# Fitting a minibinder to a Nocardia repeat protein

A tryptophan on one of the target's helices is the most distinctive residue of this site, offering a broad aromatic face among leucines, glutamine and charged side chains. The target is a tetratricopeptide repeat protein from Nocardia, and its partner is a 65-residue minibinder.

Target sequence: DYYQQALELELEFGNRDSAASTYHQLGTVAQDQRRYEQAEDYYQQALELELEFGNRDSAASTYHQLGTVAQDQRRYEQAEDYYRQALQACLDSRDELRASQLAAVLSRCLTEAGHRDEAFKVLVEATINWRQLTGNFDTETLRLLAELRAQLDEDTVRAVLHGAEPAVAAELTRQLDQPHGP

Starting binder: SSRRYSDDDDAELRRLLSNREFFISLEEYKRIKELAEGAPPELRARAERKLDRAARGEDPDDDDR

Folding the sequences together gives this model.
């Protein structure tokens, strides 16, 4: 196996930075094969090196993949923890668009876990951030927000929207209230 | 009016849409939007799906499955 041979050489010669990348690739291969314990082990080894070297972008990607492995196994608390760490890594590196993407992932995980209040809050925040960065609300994300809103009491919805930045929250509220919006 | 959609634009858009990384940069997002404006309808729809999935935090690898 090409990756295994590369890993052996990298470890033998002390090239730990390259080994982190190789562990990540081995994790991806194992995940594609649905070998989740093996994938998690490889990703954890990649993560250890990525954190040691301060590679926050790589660490965010690895945390995200660990979250997907956990979520695929319906380990929602573990998946949430990994996704929050991925999100924090992106915020620390000021990569706001990736942070918005991870918040959307986290919202989906929370929805699957039955935590609709928190899923709505996280998705509102992601949607607003996406709008501020790109200039647009994403039509499908608005539909998902409307679906979540329909499952929540209005006091919860109002509290979440009041906690957001006022101008964008008002625009978002108008979009969610439109009965004929896509 | 928009710049005409060239063969180079088509090749660039197809390359960007073939990128299977989960994360998309703001620069990449804006470039895909710009190129898709003049793209053939099928390719424009593919681009829109990719950008929508990114906004929703979905894996781009599931496109057209």
């Amino acid at each position: 196996d090409y990756y295994q041979q590369a890993l052996e050489l990298e470890l033998e010669f002390g090239n730990r930075d390259s080994a982190a990348s190789t562990y990540h690739q081995l994790g991806t291969v194992a995940q594609d094969q649905r070998r989740y314990e093996q994938a998690e082990d490889y990703y954890q080894q990649a993560l250890e090196l990525e954190l040691e070297f301060g590679n926050r972008d790589s660490a965010a990607s690895t945390y995200h993949q660990l979250g997907t492995v956990a979520q695929d196994q319906r380990r929602y608390e573990q998946a949430e923890d990994y996704y929050r760490q991925a999100l924090q890594a992106c915020l620390d590196s000021r990569d706001e668009l990736r942070a918005s993407q991870l918040a959307a992932v986290l919202s989906r995980c929370l929805t699957e876990a039955g935590h609709r209040d928190e899923a709505f809050k996280v998705l509102v925040e992601a949607t607003i951030n996406w709008r501020q960065l790109t200039g647009n609300f994403d039509t499908e994300t608005l539909r998902l927000l409307a679906e979540l809103r329909a499952q929540l009491d209005e006091d919860t919805v109002r509290a979440v929207l009041h906690g957001a930045e006022p101008a964008v929250a008002a625009e978002l509220t108008r979009q969610l209230d439109q009965p004929h919006g896509p | 009016s928009s710049r005409r959609y060239s063969d180079d634009d088509d090749a660039e858009l197809r390359r960007l849409l073939s990128n299977r990384e989960f994360f998309i940069s703001l620069e990449e997002y804006k470039r895909i939007k710009e190129l898709a404006e003049g793209a053939p309808p099928e390719l424009r729809a593919r681009a829109e799906r990719k950008l929508d999935r990114a906004a929703r935090g979905e894996d781009p690898d599931d496109d057209d499955r």

All structures and binding effects here come from computation, not measurement. Substitutions are always in the binder. Every residue named below 60 is the binder's, and those from 60 upward are the target's.

## Trial 1

Is the Tyr29Glu + Gly57Ser variant worth pursuing for binding? No, it is predicted to bind far worse than the start. Tyr29, in the binder's second helix, rests against the target's Trp130 and Thr134, while loop residue Gly57 hydrogen-bonds through its backbone to Arg108. The variant has no reliable docked structure. Glutamate probably replaces an aromatic contact poorly, and serine may strain a loop shaped around glycine.

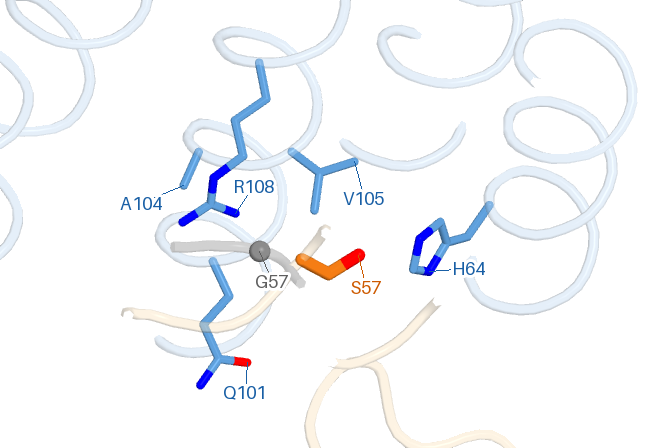
Gly57Ser with target Val105 and Arg108, showing the old side chain in gray, the new in orange and target residues in blue. Throughout, dashed lines are the polar contacts of just the one model drawn; some don't hold up in repeat predictions, and the text doesn't count them.

## Trial 2

Is Phe23Val + Lys33Gln likely to strengthen binding? No, it probably weakens it. Phe23, in a loop, lies against target Ser61, Arg98 and Leu102. The shorter valine keeps Arg98 and meets Gln101 but misses the others, suggesting an underfilled space. Gln33 gives up lysine's faint contact with Asn136. New salt bridges, Arg56 to Asp138 and Glu58 to Arg108, apparently cannot offset the losses, which include Gly57's hydrogen bond.

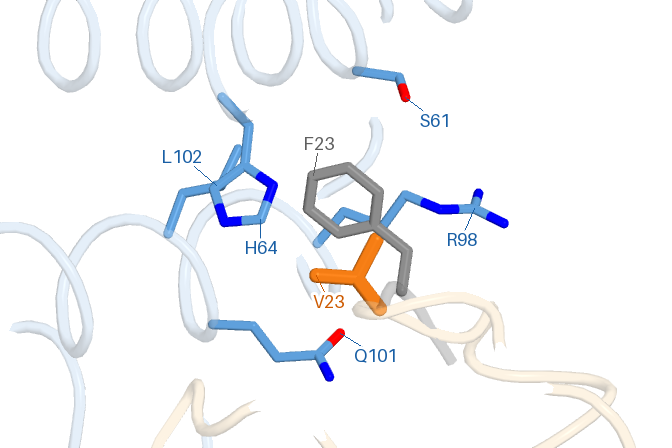
Phe23Val with target Ser61, Arg98, Gln101 and Leu102.

## Trial 3

Is the Ile24Met + Ala55Arg variant a stronger binder than the best design so far? No, it is predicted to be much weaker. Loop residue Ile24 bonds to target Gln101 through its backbone, which methionine could in principle also do. Ala55, in the third helix, sits against Trp130 and Asp138. The variant cannot be placed with confidence, perhaps because arginine needs too much room, however attractive the nearby acid.

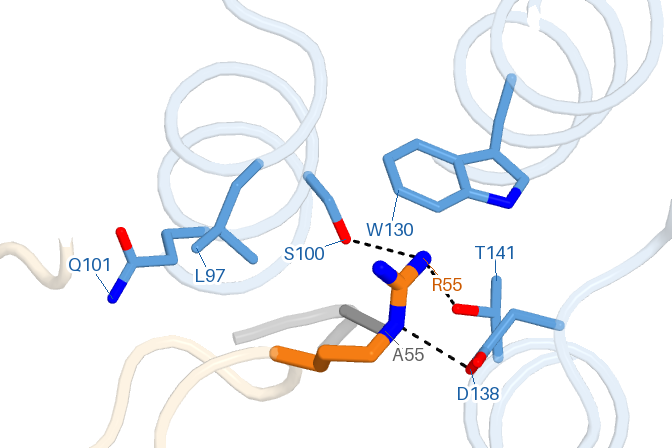
Ala55Arg with target Gln101, Trp130 and Asp138.

## Trial 4

If the best design so far acquires Lys33Pro + Glu58Gln, which way does binding move? Downward, most likely. Lys33 only grazes target Asn136, as loop residue Glu58 does Arg108, and neither replacement holds a lasting contact. Such small losses explain little. Proline may disturb the second helix, and glutamine removes a charge complementary to Arg108.

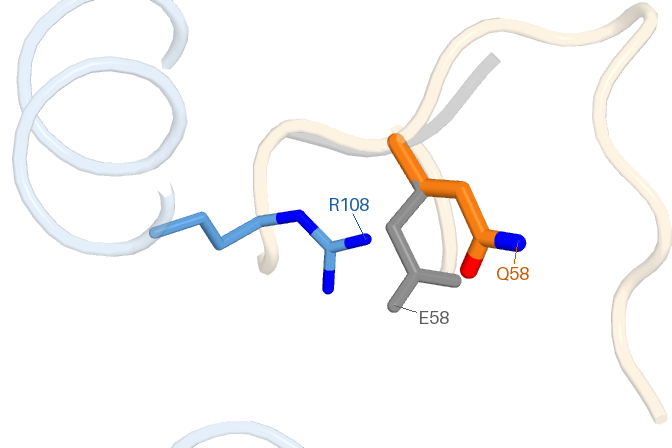
Glu58Gln with target Arg108.

## Trial 5

Is Ala54Gln + Glu58Phe worth pursuing for binding? No, its modelled binding is far worse. Ala54, in the third helix, lightly touches target Gln101 and Trp130, and Glu58 skims Arg108. Both replacements add bulk, and no dependable binding arrangement emerges. The light original contacts do not explain so large a drop.

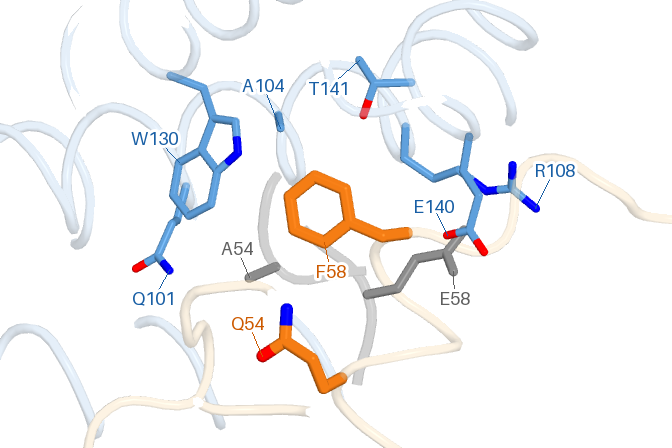
Ala54Gln + Glu58Phe with target Gln101, Arg108 and Trp130.

## Trial 6

Is Leu26Tyr + Glu58Trp likely to strengthen binding? No, it probably weakens it greatly. Leu26, in the second helix, forms a hydrophobic cluster with target Leu97 and Leu133, which a longer, hydroxyl-tipped ring may fit poorly. Tryptophan also puts considerable bulk where Glu58 brushes Arg108. The variant's position on the target is uncertain, and either substitution could be responsible.

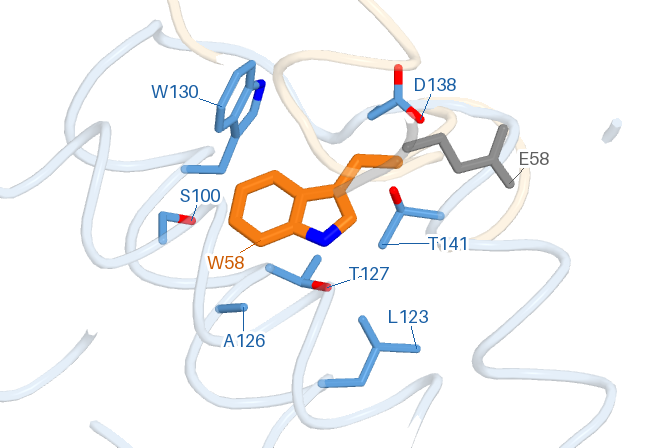
Glu58Trp, laid onto the earlier design's pose, with target Trp130, Asp138 and Thr141.

## Trial 7

Is Phe23Met + Gly57Ile a stronger binder than the best design so far? No, the prediction is far weaker, with no trustworthy complex. Methionine is hydrophobic but lacks the flat ring that Phe23 lays against target Ser61, Arg98 and Leu102. Isoleucine restricts the backbone far more than glycine and may spoil the bond from position 57 to Arg108.

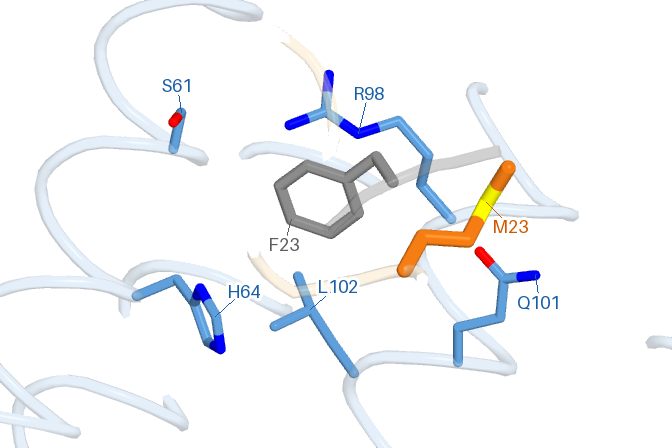
Phe23Met with target Ser61, Arg98 and Leu102.

## Trial 8

If the best design so far acquires Ala54Tyr + Glu58Leu, which way does binding move? Upward, most likely, and both substitutions are carried forward. Where alanine only brushes target Gln101 and Trp130, Tyr54 forms a backbone hydrogen bond to Gln101. Leu58 touches Arg108 as lightly as glutamate does, so an acid there seems dispensable. The new bond may help, but neither substitution can be credited separately.

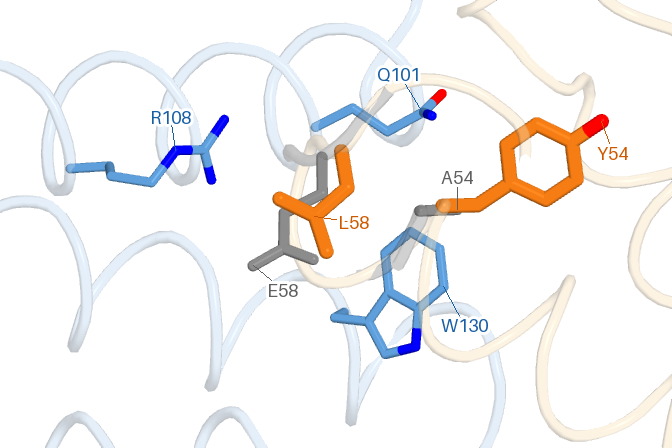
Ala54Tyr + Glu58Leu with target Gln101, Arg108 and Trp130.

## Trial 9

Is Phe23Glu + Ala55Tyr worth pursuing for binding? No, it is expected to bind far worse than the Trial 8 design, and its docking is unresolved. Glutamate might pair with target Arg98, but it sacrifices Phe23's nonpolar contact with Leu102. Tyrosine probably overfills the space that Ala55 occupies against Trp130 and Asp138.

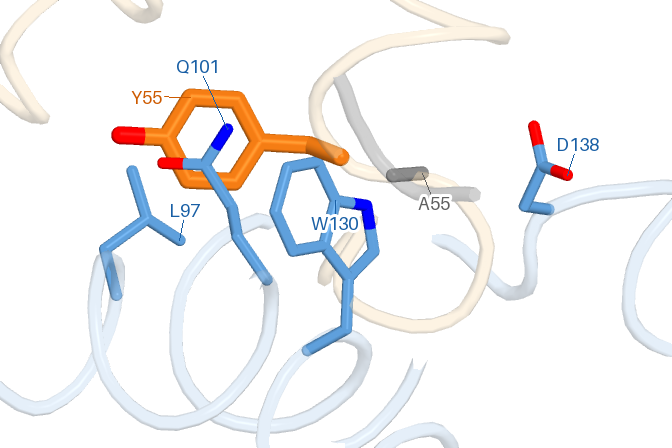
Ala55Tyr, laid onto the earlier design's pose, with target Trp130 and Asp138.

## Trial 10

Is Phe22Ile + Ala55Val likely to strengthen binding? No, a large loss is predicted. Loop residue Phe22 nestles against target His64, Gln101 and Val105, and its backbone bonds to Gln101. Isoleucine may lack the reach to cover that patch, while even valine could crowd Trp130 at position 55. With no credible complex, both explanations remain inferences.

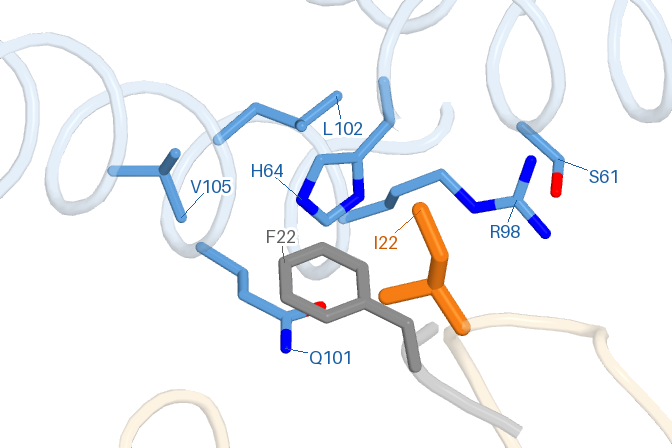
Phe22Ile with target His64, Gln101 and Val105.

## Trial 11

Is Tyr54Phe + Ala55Leu a stronger binder than the best design so far? No, it is computed to be much weaker and finds no convincing fit. Phenylalanine retains the ring and the backbone with which Tyr54 bonds to target Gln101. Suspicion therefore falls on leucine crowding Trp130 and Asp138, although the missing hydroxyl could also matter.

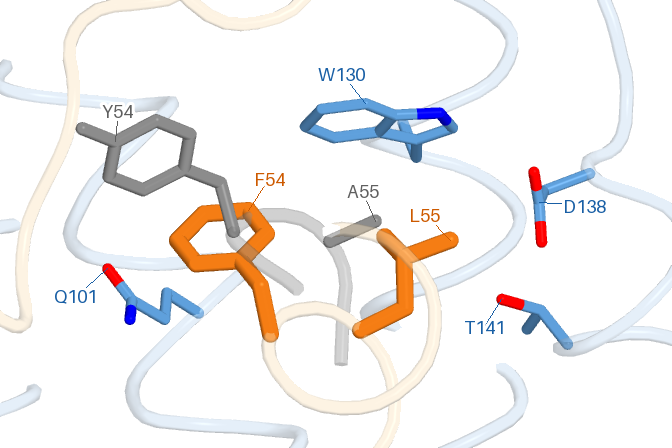
Tyr54Phe + Ala55Leu with target Gln101, Trp130 and Asp138.

## Trial 12

If the best design so far acquires Tyr29Leu + Leu58Ile, which way does binding move? Downward, most likely. Leu29 keeps tyrosine's contacts with target Trp130 and Thr134 and adds Leu97. Ile58 sits more firmly on Arg108, and Lys33 gains a hydrogen bond to the backbone of Thr134. These gains do not explain the decline. Possibly an aromatic ring suits Trp130 better than leucine does.

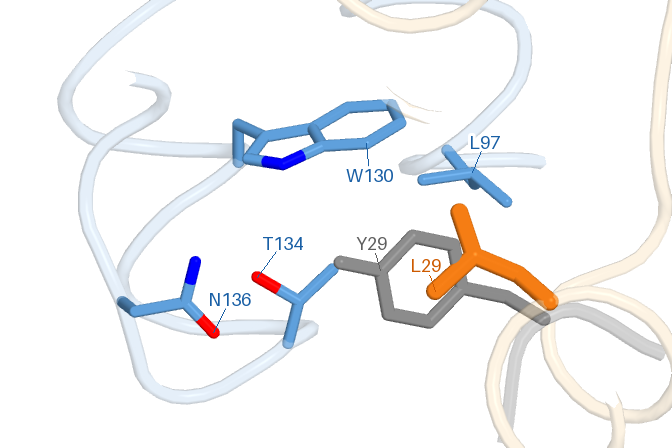
Tyr29Leu with target Leu97, Trp130 and Thr134.

## Trial 13

Is Phe22Tyr + Ala55Gly worth pursuing for binding? No, predicted binding is far worse. Tyr22 keeps target His64 but loses Val105 and Gln101, including the backbone bond, perhaps because its hydroxyl displaces the ring. Neighbouring Phe23 trades Ser61 for His64, and Lys33 bonds to Asn136. Gly55 merely skims Ala104, Trp130 and Thr141, suggesting that alanine's methyl group supplies useful contact.

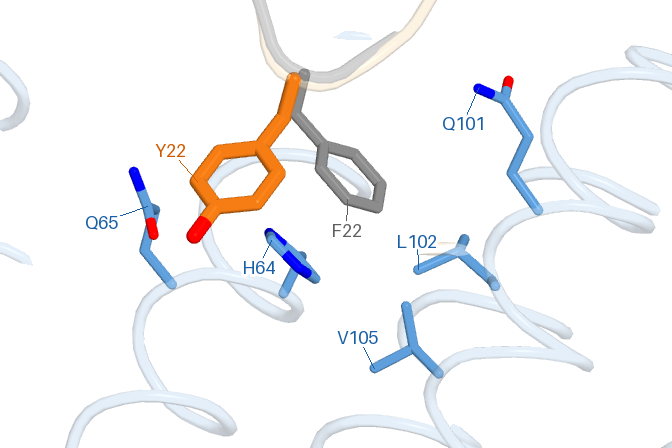
Phe22Tyr with target His64, Gln101 and Val105.

## Trial 14

Is Lys50Arg + Asp52Gly likely to strengthen binding? Yes, likely, and both substitutions are kept. In the third helix, Asp52 lies against target Glu140 and near the like charge of Asp138. Gly52 only grazes Asp138, which now forms a salt bridge with Arg56. Lys33 bonds to the backbone of Thr134, while Tyr54 loses its bond to Gln101. Neither lysine nor arginine at 50 holds on to the target, so relief of charge repulsion is a plausible explanation, though it is not tested alone.

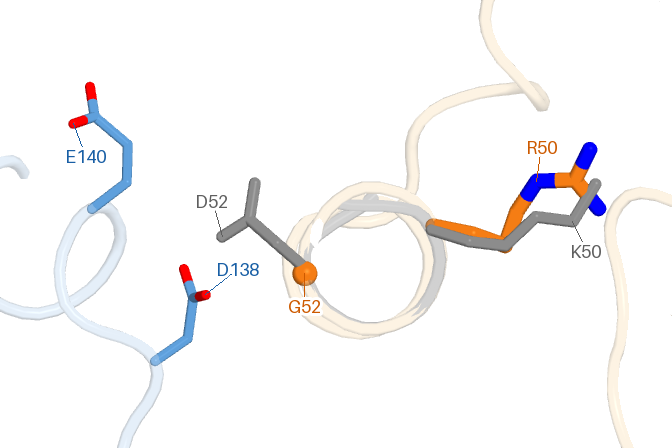
Lys50Arg + Asp52Gly with target Asp138 and Glu140.

## Trial 15

Is Ile24Leu + Tyr54Ile a stronger binder than the best design so far? No, it is predicted to be far weaker than the Trial 14 design. Leu24 loses the backbone bond to target Gln101 and only brushes Leu97, Arg98 and Gln101. Ile54 contacts and bonds to Gln101 but gives up tyrosine's contact with Trp130. Phe22 also slips off Gln101 and Val105, suggesting that the loop has shifted.

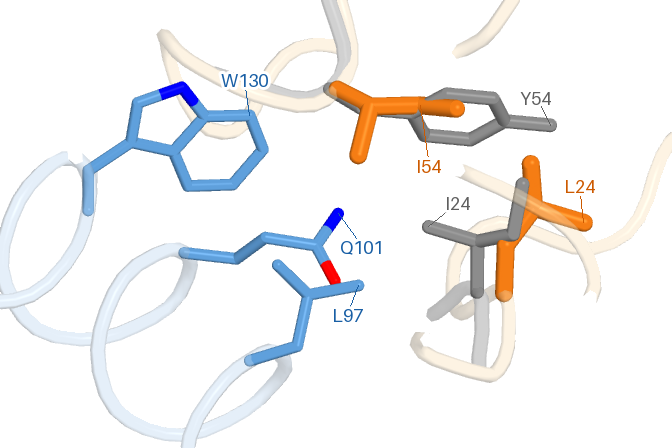
Ile24Leu + Tyr54Ile with target Leu97, Gln101 and Trp130.

## The resulting design and its target

The best design overall comes from Trial 14 and carries Lys50Arg + Asp52Gly + Ala54Tyr + Glu58Leu. It is predicted to bind far better than the start, with a confidently modelled interface.

Final binder: SSRRYSDDDDAELRRLLSNREFFISLEEYKRIKELAEGAPPELRARAERRLGRYARGLDPDDDDR

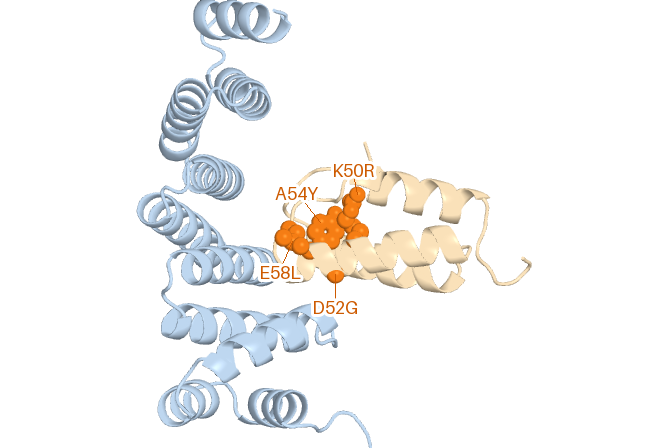
The final complex, with the target pale blue, the binder pale orange and the side chains that differ from the start as orange spheres.

Because substitutions come in pairs, preferences at single positions are inferences. The predictions favor phenylalanine at binder positions 22 and 23, the first covering target His64, Gln101 and Val105, the second Ala60, Ser61, Arg98 and Leu102. Ile24 belongs beside them, its backbone joining Phe22's in bonding to Gln101. Leu26 suits the hydrophobic patch of Leu97 and Leu133.

Around target Trp130, they favor aromatic Tyr29 and Tyr54 with a small Ala55. Lys33 reaches the backbone of Thr134, and Arg56 pairs with Asp138. Target Arg108 takes backbone bonds from Arg56 and Gly57, with a medium-sized nonpolar Leu58 alongside.

The predictions argue against an acid at 52 facing Asp138, anything larger or smaller than alanine at 55, a side chain at 57, large rings at 58, and replacing the aromatics at 22, 23 and 29.